Student: The target is an SCP2 domain-containing protein from Candidatus Bathyarchaeota: MALIKTPKEFFEKILPKRFNPDKAKNIDIIVNIEILGKNGGRWVVIIKNKELKIKEMEHNSPSISLKINEKDYLDIINGKLGGEEAFFSGKIKFKGNISQALRLKDSGLF

The starting minibinder is: MSRRRRETLEALRELGERVSEMRELNPNAGMEEVALYIKVLLMIKAKSDPKYRRILDRVTDEDLKRVYRKQAAGMDPEAALVAVLGDN

Tutor: The structures and binding changes here are all computer predictions, not measurements.

Student: The first candidate changes the binder's glutamate 21 to isoleucine and leucine 25 to phenylalanine. In the first helix, Glu21 forms a salt bridge with the target's Lys93, and Leu25 rests against Lys93 and Lys95. What happens?

Tutor: The predicted effect is strongly negative. Both new side chains touch Lys93, but the salt bridge is gone and Phe25 misses Lys95. Either substitution could be responsible.

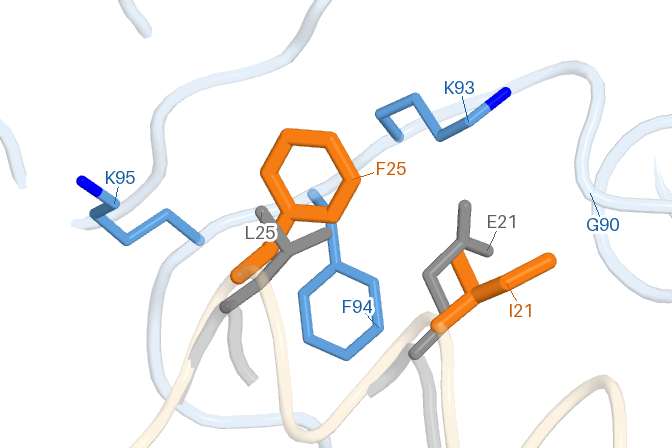
Glutamate 21 to isoleucine and leucine 25 to phenylalanine near the target's Lys93 and Lys95, with old side chains gray, new ones orange and target residues blue. These views use one predicted model apiece and draw its polar contacts as dashes; the description keeps to bonds found in a majority of the models.

Student: What about glutamate 21 to aspartate with asparagine 26 to aspartate? Asn26, in a binder loop, hydrogen-bonds to the backbone of the target's Phe94 and Gly96.

Tutor: The pair is predicted to weaken binding greatly, leaving no reliable pose. Aspartate lacks asparagine's hydrogen-donating amide, which may matter, though Asp21 could also contribute.

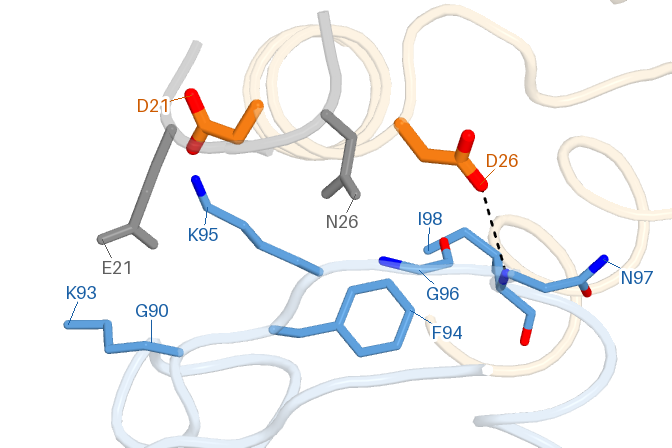
Glutamate 21 and asparagine 26 to aspartate, near the target's Lys93, Phe94 and Gly96.

Student: And glutamate 21 to glutamine with lysine 45 to histidine? Lys45, in the binder's second helix, leans on the target's Phe88.

Tutor: That is predicted to be very damaging. The binder's placement becomes uncertain, so contacts cannot explain the result. The starting design remains the baseline.

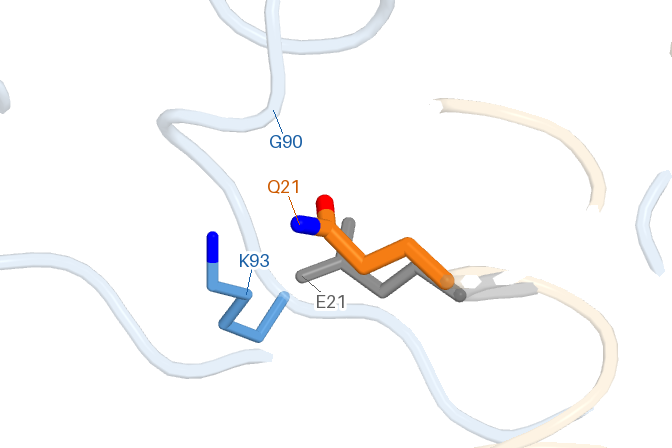
Glutamate 21 to glutamine, near the target's Gly90 and Lys93.

Student: Next come glycine 30 to serine, in a loop, and methionine 43 to glutamate, in the second helix. Neither original residue steadily touches the target.

Tutor: Together they are predicted to improve binding, and both enter the baseline. The new residues make no steady contact either. The binder's Arg18 no longer sits close to the target's like-charged Lys93, which might ease repulsion, but the cause is unclear.

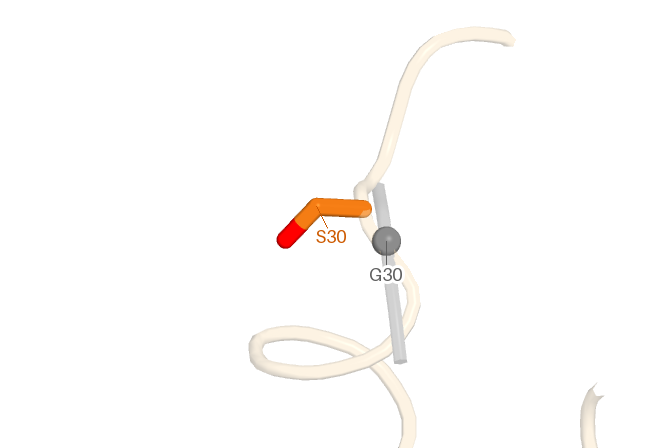
Glycine 30 to serine, with no target residue close enough to draw.

Student: What does glutamate 21 to aspartate do alone, given Glu21's salt bridge to the target's Lys93?

Tutor: It is predicted to be advantageous and is carried forward. The shorter Asp21 has no steady target contact, so the contacts don't explain the gain. The bridge appears dispensable, which casts suspicion on Asp26 in the earlier pair.

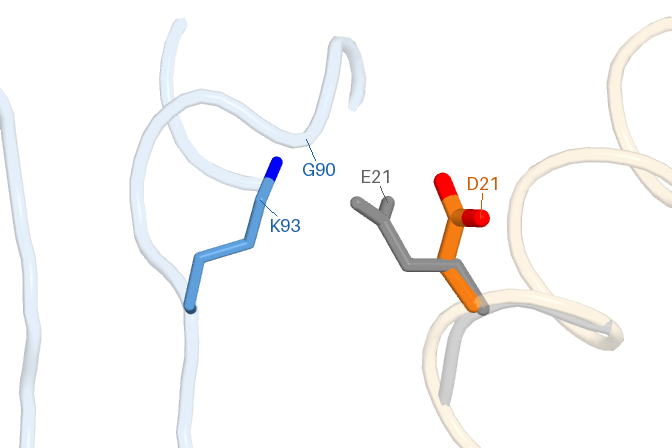
Glutamate 21 to aspartate, near the target's Gly90 and Lys93.

Student: Suppose we change arginine 18 to glutamine and leucine 41 to tryptophan. Arg18, in the first helix, now lies against the target's Ser89, and Leu41, in the second, against Phe87 and Phe88.

Tutor: Predicted binding is much weaker. Gln18 keeps Ser89 and hydrogen-bonds to the Gly90 backbone, while Trp41 touches Phe88 and bonds to its backbone. However, both Trp41 and the binder's Tyr37 lose Phe87. The large ring may disturb packing more than the hydrogen bonds can repay.

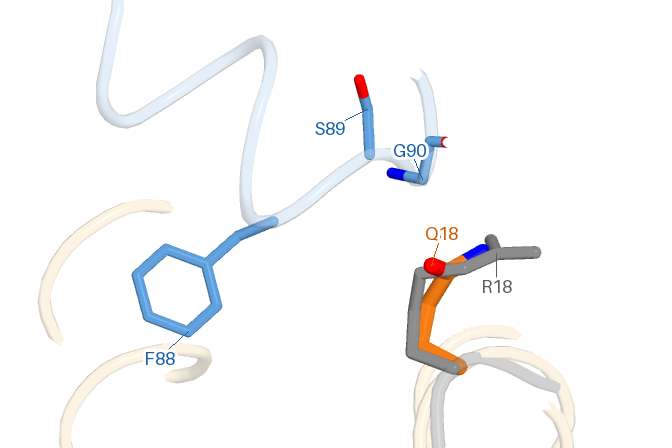
Arginine 18 to glutamine, near the target's Phe88, Ser89 and Gly90.

Student: How about leucine 41 to isoleucine with leucine 15 to glutamate? Leu15, in the first helix, only grazes the target's Phe88.

Tutor: These are predicted to impair binding severely, and no dependable pose emerges. A charge beside an aromatic patch could be costly, as could isoleucine's different branching.

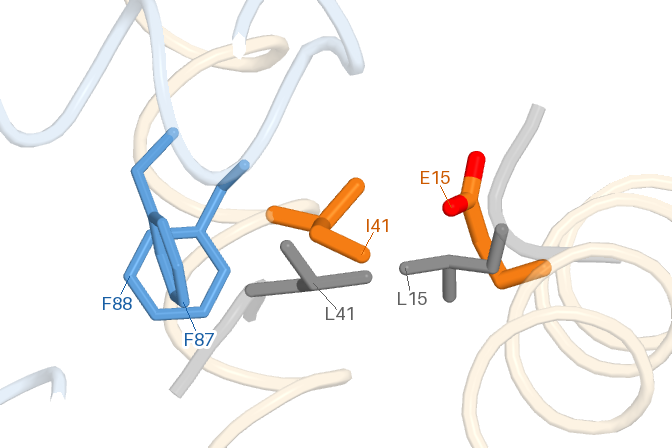
Leucine 41 to isoleucine and leucine 15 to glutamate, near the target's Phe87 and Phe88.

Student: The next candidate pairs asparagine 26 to aspartate with lysine 47 to histidine. Asn26 holds the target's backbone, and Lys47, in the second helix, forms a salt bridge with the target's Glu84.

Tutor: The predicted effect is sharply negative, with no trustworthy pose. Asp26 is again suspect, but histidine is shorter than lysine and mostly neutral, so it may also forfeit the bridge.

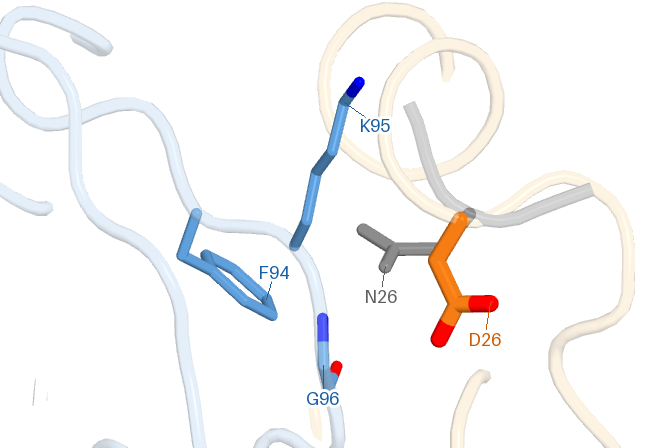
Asparagine 26 to aspartate, laid onto the earlier design's pose near the target's Phe94, Lys95 and Gly96.

Student: And leucine 36 to isoleucine? Leu36, in the second helix, contacts the target's Ile98 and Ser99.

Tutor: It is predicted to be tolerated, with essentially no change, so the baseline keeps leucine. Ile36 retains Ile98 but not Ser99, suggesting that the hydrophobic contact matters more.

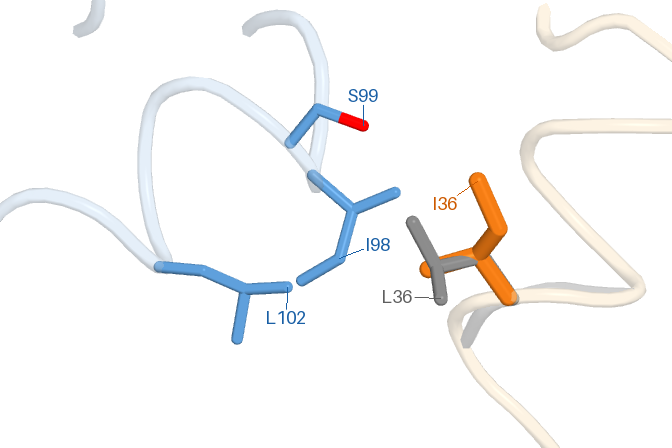
Leucine 36 to isoleucine, near the target's Ile98, Ser99 and Leu102.

Student: What of leucine 25 to tyrosine, where Leu25 lies across the target's Lys93 and Lys95?

Tutor: This substitution is predicted to weaken binding. Tyr25 keeps both lysines, the binder's Asp21 gains a salt bridge to Lys93, and Arg18 bonds to the target's Ser89 backbone. But the binder's Glu33 loses its hydrogen bond and packing with the target's Asn97. The ring may nudge the binder away from that loop.

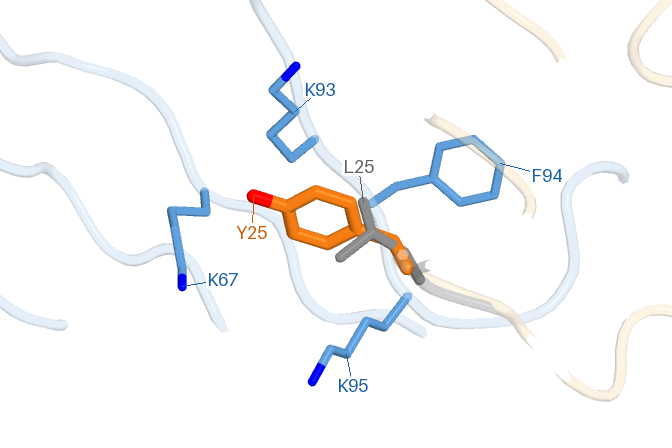
Leucine 25 to tyrosine, near the target's Lys93, Phe94 and Lys95.

Student: Then leucine 41 to phenylalanine, at the spot facing the target's Phe87 and Phe88?

Tutor: The predicted effect is negative. Phe41 touches only Phe88, and although some neighbors gain contacts, the binder's Tyr37 loses the target's Phe94 and Lys45 loses Phe88. Leucine's shape seems to fit both rings better, consistent with the tryptophan and isoleucine candidates.

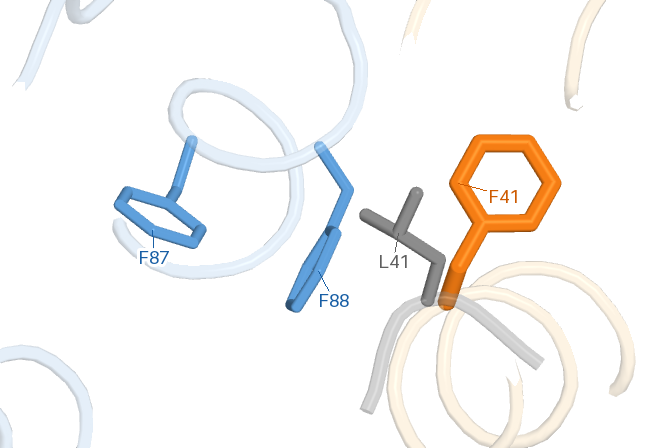
Leucine 41 to phenylalanine, near the target's Phe87 and Phe88.

Student: Consider asparagine 26 to threonine with glutamate 33 to leucine. Asn26 bonds to the target's backbone, while Glu33, in the second helix, hydrogen-bonds to the target's Asn97 and touches Ile98.

Tutor: This candidate is predicted to be highly damaging, and its pose is unresolved. Threonine is shorter than asparagine and leucine's side chain cannot hydrogen-bond, so either polar anchor could be lost.

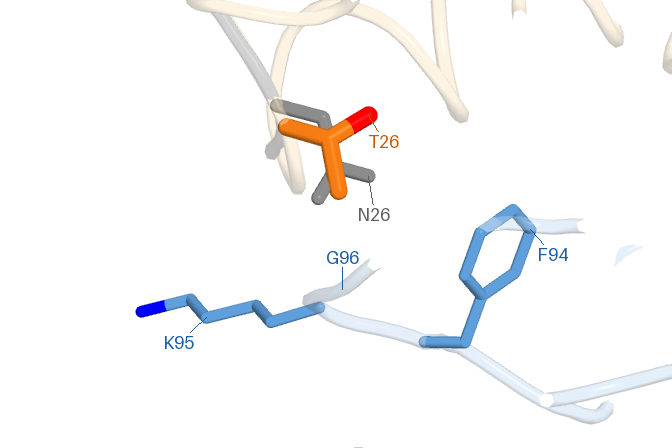
Asparagine 26 to threonine, laid onto the earlier design's pose near the target's Phe94, Lys95 and Gly96.

Student: What about methionine 22 to phenylalanine with leucine 25 to isoleucine? Met22, in the first helix, meets the target's Phe94, and Leu25 the lysines flanking it.

Tutor: They are predicted to impair binding greatly. Both new residues keep those partners, yet the binder's Tyr37 loses the target's Phe94 and Ile98, and Glu33 no longer rests on Asn97. The stiffer side chains may unsettle their neighbors.

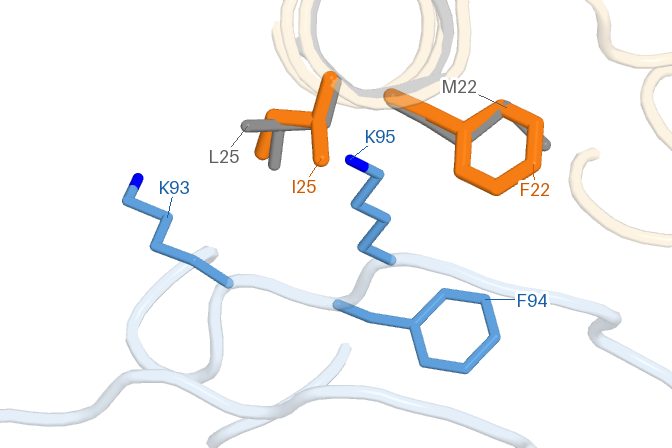
Methionine 22 to phenylalanine and leucine 25 to isoleucine, near the target's Lys93, Phe94 and Lys95.

Student: And methionine 22 to alanine alone, at that same contact with the target's Phe94?

Tutor: A large weakening of binding is predicted. Ala22 has no steady contact, the pose shifts, and the binder's Tyr37 and Tyr52 lose the target's Phe94 and Phe88, respectively. Methionine probably fills this space with a length and flexibility that neither replacement offers.

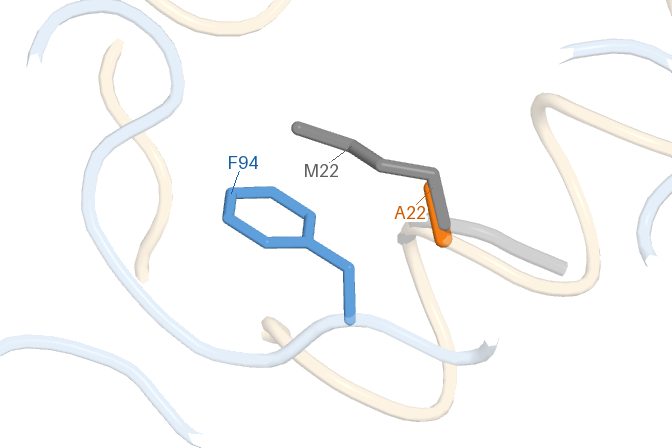
Methionine 22 to alanine, near the target's Phe94.

Student: How does arginine 18 to histidine fare? Arg18 rests against the target's Ser89.

Tutor: The predicted effect is heavily negative, and the binder has no credible placement. Arginine's reach or charge may matter, which would also fit the glutamine candidate, but no contacts confirm this.

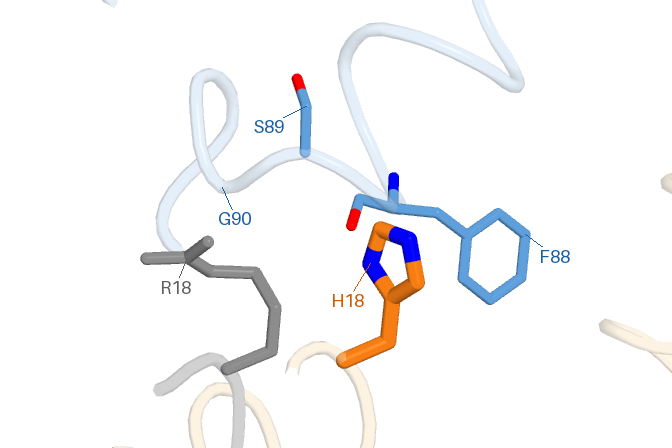
Arginine 18 to histidine, near the target's Phe88, Ser89 and Gly90.

Student: What about glutamate 14 to histidine with lysine 45 to glycine? Glu14, in the first helix, just brushes the target's Phe88, while Lys45 leans on it.

Tutor: The pair is predicted to strengthen binding and joins the baseline. His14 sits against Phe88 and hydrogen-bonds to its backbone. Gly45 hardly reaches that ring, but the binder's Ile44 now does. Closer packing around Phe88 may explain the gain, though neither substitution can take sole credit.

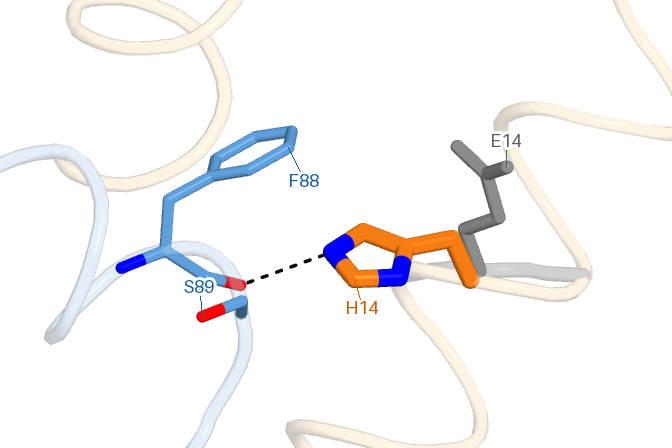
Glutamate 14 to histidine, near the target's Phe88 and Ser89.

Student: Which design is best overall?

Tutor: That last candidate, with His14, Asp21, Ser30, Glu43 and Gly45. It is predicted to bind far better than the start, with a confidently modelled interface. Its sequence is: MSRRRRETLEALRHLGERVSDMRELNPNASMEEVALYIKVLLEIGAKSDPKYRRILDRVTDEDLKRVYRKQAAGMDPEAALVAVLGDN

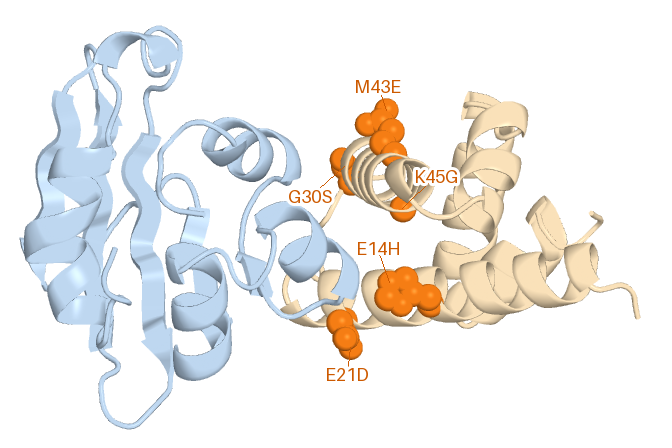
The final complex, target pale blue and binder pale orange, with side chains that differ from the start as orange spheres.

Student: So what does this target want from a binder?

Tutor: The predictions favor well-fitted hydrophobic side chains: Leu41 against the target's Phe87 and Phe88, flexible Met22 against Phe94, and Leu25 along Lys93 and Lys95. The binder's Tyr37, Val40, Ile44 and Tyr52 extend that packing, and leucine or isoleucine serves at 36, against the target's Ile98.

Around this, they favor Arg18 by the target's Ser89, and His14 with Gly45 by Phe88. The binder's polar anchors look worth keeping, though they were only changed in pairs: Asn26 to the target's Phe94 and Gly96 backbone, Glu33 to Asn97, and Lys47 to Glu84. Position 21 does better with aspartate, even without a salt bridge.

The predictions argue against aromatic rings at binder positions 22, 25 and 41, shrinking Met22, and replacing Arg18 or Asn26.